The target is ferroxidase from Saccharomycetales.

Target sequence: MGSMMSTRFESIASSTTGQNIPESVLNLKQDDYRRLADDTLELISTDLEDFFEDKNILDADVENSAGILTINTTKGIYVINKQPPNKQLWLSSPLSGPKRFDYLDKQWKCMRNNRKLYDILKEEVNQIFGDFQFSEEF

Starting nanobody (VHH), numbered sequentially along the chain: QVQLQESGGGLVQAGGSLRLSCAASGNTFSDDENGWYRQAPGKEREFVAAIVILGIKNYADSVKGRFTISRDNAKNTVYLQMNSLKPEDTAVYYCASMPSDYWGQGTQVTVSS

Predicted starting complex, target first:
């Protein structure tokens, strides 16, 4: 049984663009953000497509189109989408709820709890399917 | 500034149905993920259902097949249709709008056996 207390109630209440934006996020250029975000979504999509094929998983699917990645699973649908005005990636997880990530220290990190998108997805995909690894950290 | 107002809670016998509504004042839901959460006495608040971009809907395992989330943008309202209710569905139900992080005050749902 998973805990559902934490992250949904600890988000910054003021706005998505909040006044506590780290300096490295402020210095990230939009062109670099778009490349980094697009590369991240493509890596996730490719790794999951290969994983579902290699394991002959027929009740899951992943699509990456127009800056929106969806992962269809028996536990629900993951959505990861670009948010260019904030230079963020947003996650809607059927298991752990919505999370927002800034690009910090060459990784996508949630400022509220310092969790990495990489770790959250790796943990949850393994919880649903098992035996999964990403080809790179992100 | 946005305010969220839940309604439609109450007492219902097991196997019954309720429809919760969450009306927003001030803003539209079109930019946010809209969700329902619940908290039973002595338990942590838990996810129930959400409607995300592109009309994608997610449900907690415990409510799949029994609960349906929907959104009426013209009325600025999100609904949770709850069917086949069980005593373990008893909780205060909250609506939320994310990433803006707005929460309603909650509506009590009590399912008697």
């Amino acid at each position: 049984m998973g805990s559902m207390m934490s992250t949904r109630f600890e988000s910054i209440a003021s706005s998505t663009t909040g006044q506590n934006i780290p300096e490295s996020v402020l210095n990230l250029k939009q062109d670099d953000y778009r490349r980094l975000a697009d590369d991240t979504l493509e890596l996730i999509s490719t790794d999951l497509e290969d994983f579902f094929e290699d394991k002959n998983i027929l009740d899951a699917d992943v699509e990456n189109s127009a800056g929106i990645l969806t992962i269809n699973t028996t536990k629900g649908i993951y959505v990861i989408n670009k948010q260019p005005p904030n230079k963020q990636l947003w996650l809607s997880s059927p298991l752990s709820g919505p999370k927002r990530f800034d690009y910090l220290d060459k990784q996508w990190k949630c400022m509220r709890n310092n969790r990495k998108l990489y770790d959250i997805l790796k943990e949850e995909v393994n919880q649903i399917f098992g035996d999964f690894q990403f080809s790179e950290e992100f | 500034q946005v305010q969220l107002q839940e309604s439609g809670g109450g007492l219902v016998q097991a196997g019954g149905s309720l429809r919760l509504s969450c009306a927003a004042s001030g803003n539209t839901f079109s930019d946010d993920e809209n969700g329902w959460y619940r908290q039973a006495p002595g338990k942590e608040r838990e996810f129930v259902a959400a409607i995300v971009i592109l009309g994608i809907k997610n449900y907690a395992d415990s409510v799949k097949g029994r609960f349906t989330i929907s959104r009426d943008n013209a009325k600025n309202t999100v609904y949770l249709q709850m069917n086949s209710l069980k005593p373990e569905d008893t909780a205060v139900y909250y609506c939320a709008s994310m990433p803006s992080d707005y929460w309603g005050q909650g509506t009590q749902v009590t399912v008697s056996s």

All structures and binding outcomes here are computed predictions, with no measurements behind them.

The first mutant changes binder Glu33, in CDR1, to Asp. The glutamate forms a salt bridge with target Arg8, hydrogen-bonds to Ser92 and rests against Pro98. The mutant's affinity is estimated to be far lower than that of the starting design, which remains the reference. No reliable pose emerges, perhaps because the shorter side chain cannot reach the same partners.

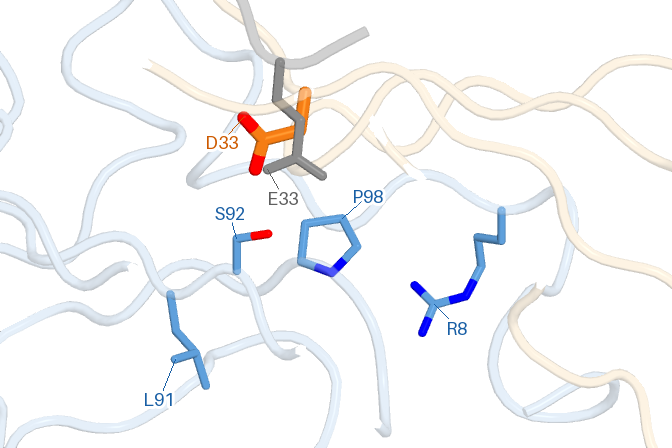
Glu33 to Asp, with the old side chain gray, the new one orange and target Arg8, Ser92 and Pro98 blue. These views use one predicted model apiece and draw its polar contacts as dashes; a bond that most other predictions lack is treated as absent in the text.

The second mutant combines Phe29 to Leu in CDR1 with Met98 to Ile and Ser100 to Tyr in CDR3. Of the original residues, only Met98 has a steady contact, with target Pro98. The combination is a predicted loss for binding. The binder cannot be placed with confidence, and no single change can be blamed.

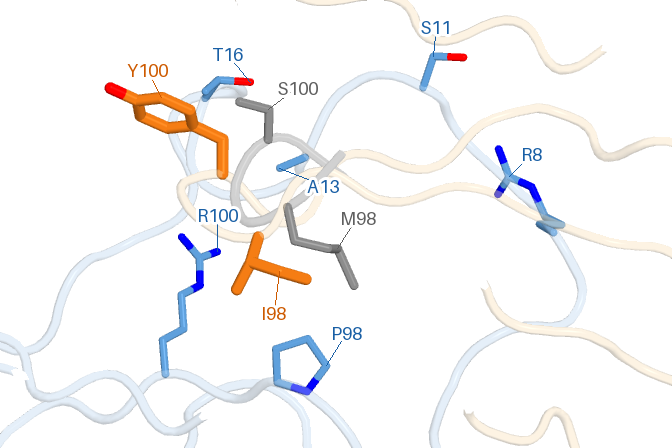
Ser100 to Tyr and Met98 to Ile, with target Thr16, Pro98 and Arg100.

Ser100 to Tyr is next made alone, replacing a serine with no steady partner. The change is predicted to make the nanobody bind worse. The tyrosine only grazes target Ile12 and Arg100. The pose shifts, adding contacts that include a salt bridge from binder Asp101 to target Arg100, but separating CDR2 Leu54 and Ile56 from target Ile68 and Val79. That lost hydrophobic packing may outweigh the gains.

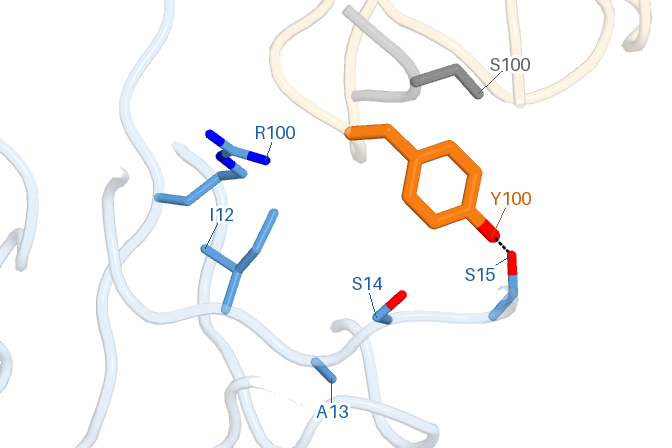
Ser100 to Tyr, with target Ile12, Ser15 and Arg100.

Pro99 to Val replaces a CDR3 proline lying against target Trp90 and Arg100. The prediction: a better binder, and the new reference. Valine keeps the Trp90 contact in a shifted pose, where framework Tyr37 and Phe47 meet target Pro98 and Ser96, and binder Glu33 leaves target Ser92 and Pro98 for Trp90. Releasing proline's backbone constraint may let this version of the loop settle more favorably.

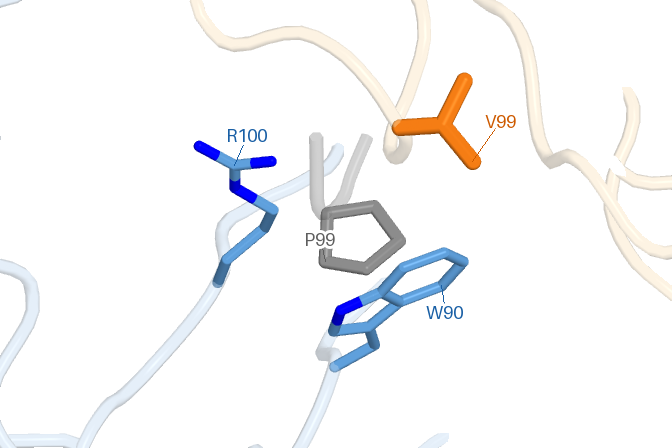
Pro99 to Val, with target Trp90 and Arg100 and the old binder laid onto the new pose.

The next mutant carries Ile53 to Leu, Val99 to Pro and Ser100 to Asp. Ile53, in CDR2, nestles against target Ile68, Val79 and Asn81, while binder Val99 contacts target Trp90 and Ser100 brushes target Arg100. In the reference, these changes are predicted to be strongly unfavorable to binding. No dependable pose is found, and losing the valine may be only part of the cause.

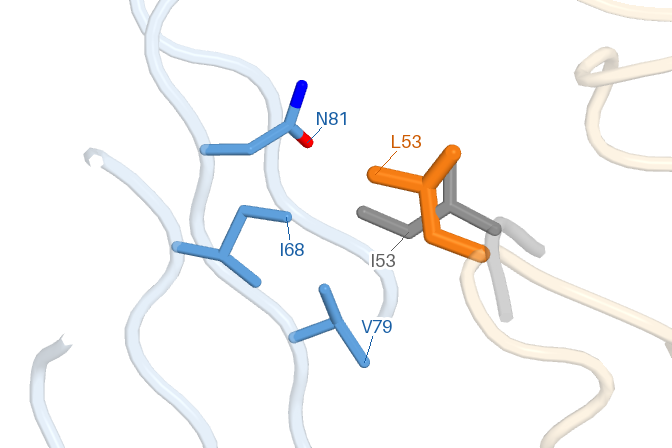
Ile53 to Leu, with target Ile68, Val79 and Asn81.

Ser100 to Asp alone puts a negative charge where the serine brushes target Arg100. Affinity is estimated to be lower than that of the reference. The aspartate forms no salt bridge, merely skimming target Thr16 and Arg100. As the pose moves, binder Val99 gains a backbone hydrogen bond to target Arg100, but Val52 and Val99 lose their packing against target Val79 and Trp90, probably a poor exchange.

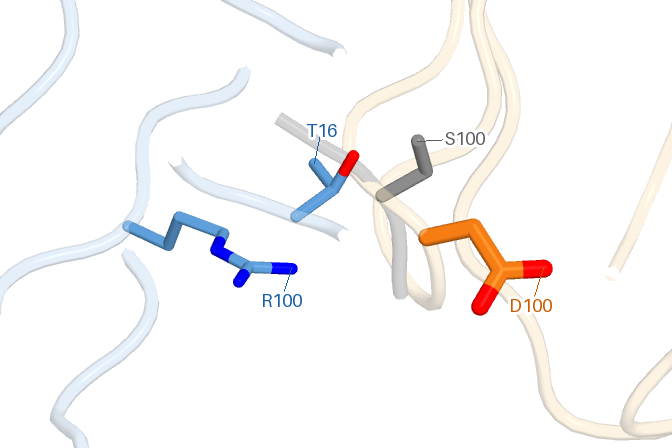
Ser100 to Asp, with target Thr16 and Arg100.

Glu33 to Arg reverses the charge of a binder residue now resting on target Trp90. As modelled, this is a large loss for binding. The pose is uncertain, but a long cationic side chain may be ill suited to a target face that already carries Lys99 and Arg100.

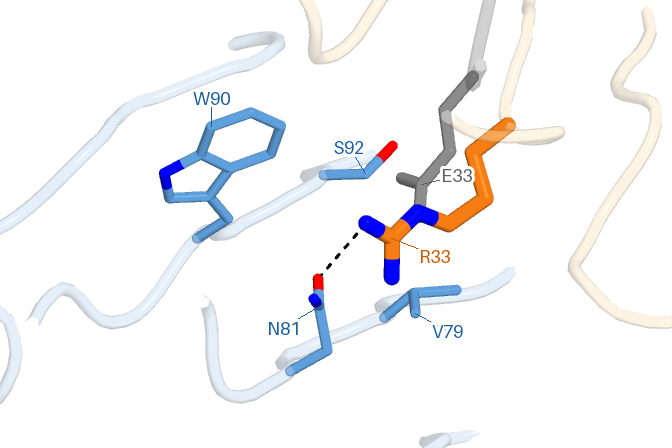
Glu33 to Arg, with target Val79, Asn81, Trp90 and Ser92.

Phe29 to Ile, Asp31 to Asn and Val99 to Pro all alter neighbors of target Trp90, which the two CDR1 residues graze and the valine packs against. Together they are expected to make the nanobody bind much worse. With no trustworthy pose, contacts cannot explain the size of the drop.

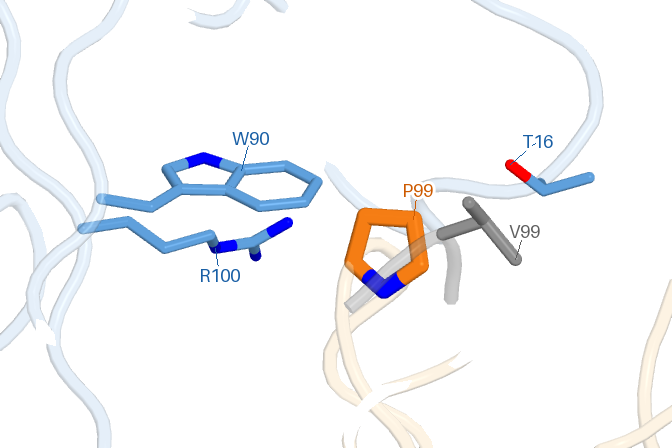
Val99 to Pro, with target Thr16, Trp90 and Arg100.

Another mutant joins Glu33 to Tyr, Gly55 to Asp and Met98 to Leu. Glu33 lies on target Trp90, and CDR2 Gly55 has no steady partner. Met98 contacts target Trp90, Pro98 and Lys99, with a backbone hydrogen bond to Arg100. The computed result: a better binder, so all three changes enter the reference. Leu98 preserves the methionine's contacts, and Asp55 makes no lasting ones. Tyr33 hydrogen-bonds to target Asn81 and spreads across Asn81, Trp90, Leu91, Ser92 and Pro98. In the adjusted pose, binder Ala50 reaches target Pro98 and binder Asn58 hydrogen-bonds to target Ser92. A hydroxyl-tipped ring plausibly suits this partly polar strand surface, although its contribution is not isolated.

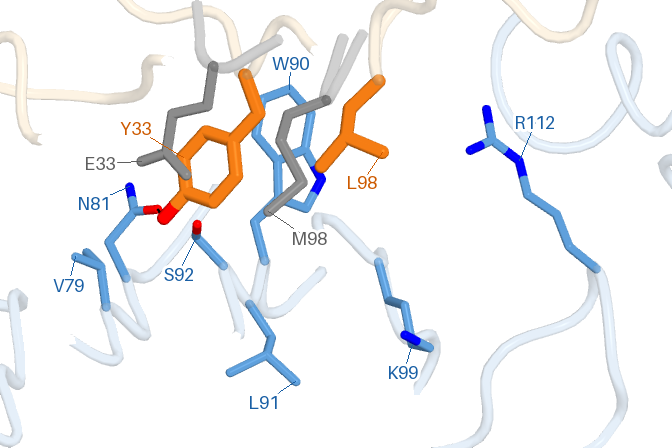
Met98 to Leu and Glu33 to Tyr, with target Asn81, Trp90, Ser92 and Lys99.

Ser100 to Asp is tried in this reference, where the serine has a backbone hydrogen bond to target Arg112. The prediction suggests that the change is unfavorable to binding. The pose shifts and the aspartate finds no stable partner, so a hydrogen bond appears to be surrendered without compensation.

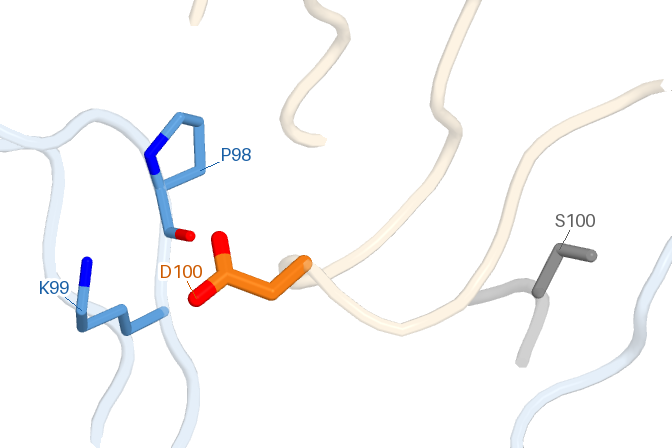
Ser100 to Asp, with target Pro98 and Lys99 and the old binder laid onto the new pose.

Val99 to Pro, by itself, replaces the binder valine that sits against target Trp90. The mutant's estimated affinity falls below that of the reference. Proline retains that contact and adds a backbone hydrogen bond to target Arg100. However, the pose moves, and binder Leu98 and Ser100 lose their backbone bonds to target Arg100 and Arg112. The rigid ring may misalign these neighbors.

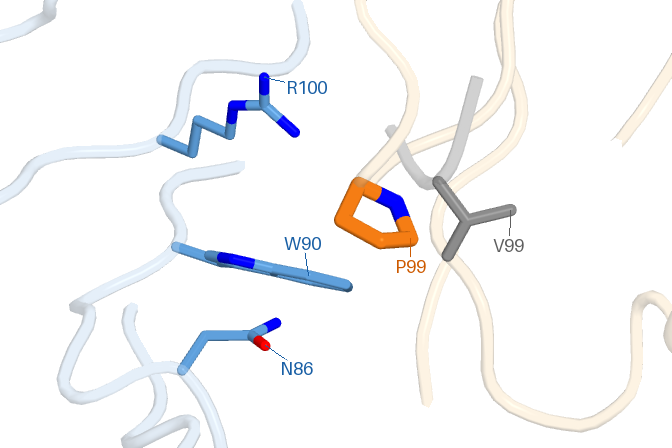
Val99 to Pro, with target Asn86, Trp90 and Arg100.

Ile53 to Arg introduces a charge where CDR2 meets target Ile68, Val79 and Asn81. This is a large predicted loss for binding. Arginine keeps only the Asn81 contact, which suggests that the target's two aliphatic side chains need a nonpolar partner to cover them.

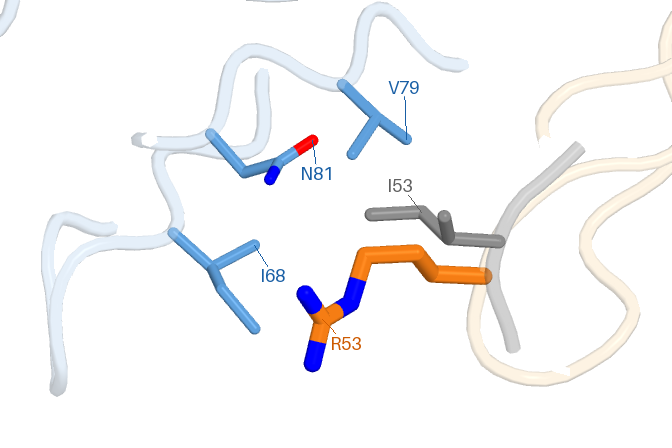
Ile53 to Arg, with target Ile68, Val79 and Asn81.

Asp32 to Glu, Ser100 to Asn and Tyr102 to Leu are made together. Asp32 grazes target Trp90, Ser100 has its backbone bond to target Arg112, and Tyr102 leans on target Ser11. The set is computed to make the nanobody bind far worse. Glu32 and Leu102 hold no steady contacts, and Asn100 only brushes target Thr16 and Thr17. New packing of binder Leu98 and Asp101 against target Arg100 apparently fails to offset the losses.

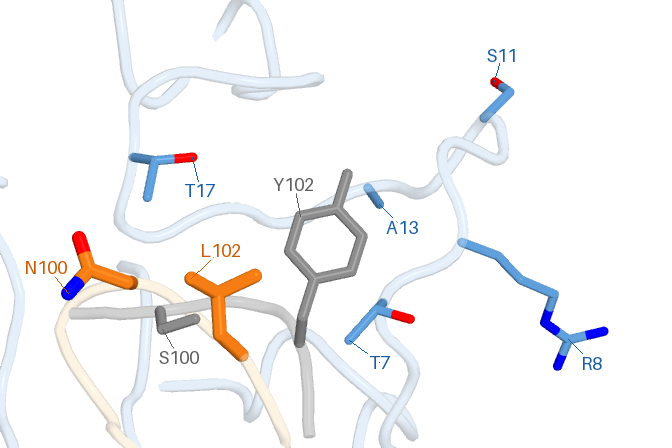
Ser100 to Asn and Tyr102 to Leu, with target Arg8, Ser11 and Thr17.

The following mutant combines Lys57 to Thr, Val99 to Pro and Ser100 to Asp. CDR2 Lys57 has no regular partner, whereas Val99 and Ser100 engage target Trp90 and Arg112, respectively. The modelled outcome: a better binder, which becomes the reference. Thr57 lightly touches target Ile77. In a shifted pose, Pro99 lies against target Pro98 and Arg100 with a backbone hydrogen bond to Arg112, and Asp100 forms a salt bridge with target Arg100. Binder Asp31 gains a hydrogen bond to target Gln83 and Leu54 meets target Ile68, while Tyr33 releases target Asn81 and Trp90. Pro99 and Asp100 are each unfavorable alone in the same background, so the changes seem to cooperate. Proline may aim the carboxylate at the arginine, though a role for Thr57 cannot be excluded.

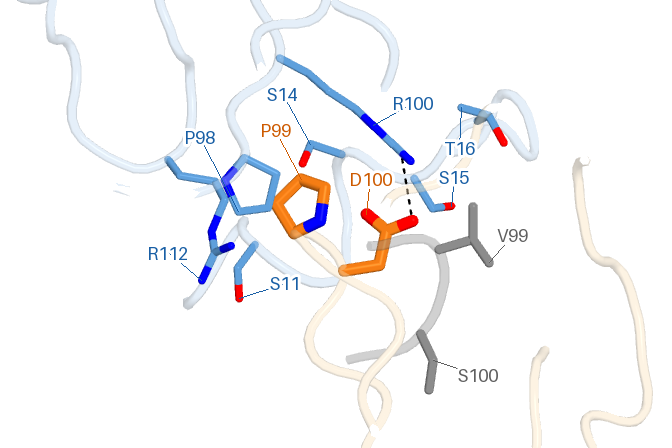
Val99 to Pro and Ser100 to Asp, with target Pro98, Arg100 and Arg112 and the old binder laid onto the new pose.

Asp32 to Glu, Tyr33 to Arg and Ile56 to Leu alter, respectively, a salt bridge with target Arg100, a contact with target Pro98 and packing against target Ile77 and Val79. Placed in the reference, they are predicted to be highly unfavorable to binding. No convincing pose results. Arg33 is a plausible cause given its earlier effect alone, but the other changes may contribute.

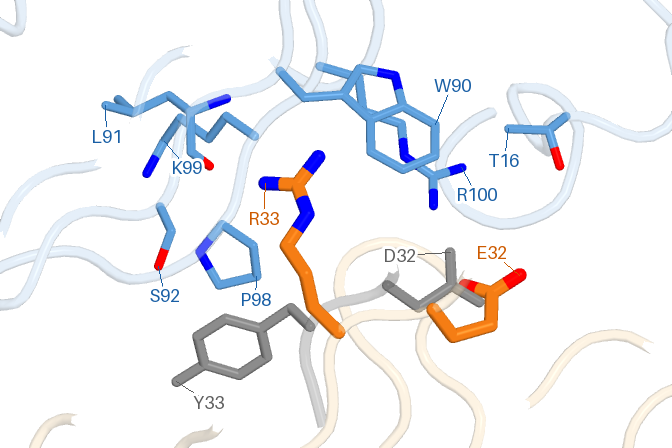
Tyr33 to Arg and Asp32 to Glu, with target Trp90, Pro98 and Arg100 and the mutant laid onto the earlier design's pose.

The best design overall carries Glu33 to Tyr, Gly55 to Asp, Lys57 to Thr, Met98 to Leu and Ser100 to Asp, with proline restored at position 99. It is predicted to bind far better than the starting nanobody, through a confidently modelled interface.

Final sequence: QVQLQESGGGLVQAGGSLRLSCAASGNTFSDDYNGWYRQAPGKEREFVAAIVILDITNYADSVKGRFTISRDNAKNTVYLQMNSLKPEDTAVYYCASLPDDYWGQGTQVTVSS

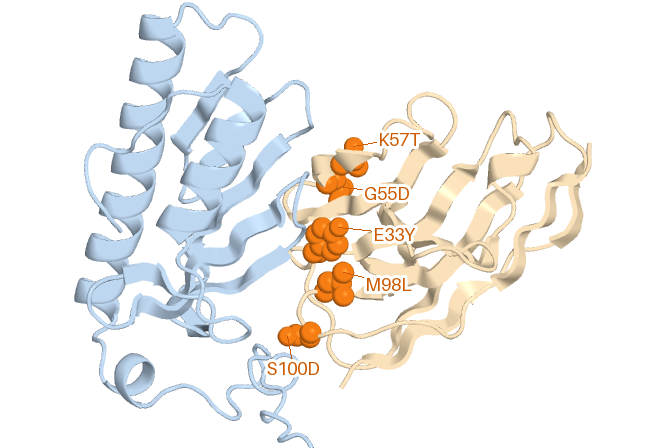
The final complex, with the target pale blue, the binder pale orange and side chains that differ from the start as orange spheres.

The predictions favor a binder whose aliphatic CDR2 residues, Val52, Ile53, Leu54 and Ile56, cover target Ile68, Ile77 and Val79. Hydrogen bonds add support, from binder Asn58 to the backbone of target Ile77 and from binder Asp31 to target Gln83. Around target Pro98, the preference is for uncharged packing residues, here Tyr33, Leu98 and Pro99. The target's arginines are met by acidic binder side chains: Asp32 and Asp100 for Arg100, and Asp101 for Arg112. The predictions disfavor arginine at binder positions 33 and 53, aspartate at 33 and tyrosine at 100. They favor Pro99 and Asp100 as a set with Thr57; among the other combinations tried, Val99 with Ser100 fares best.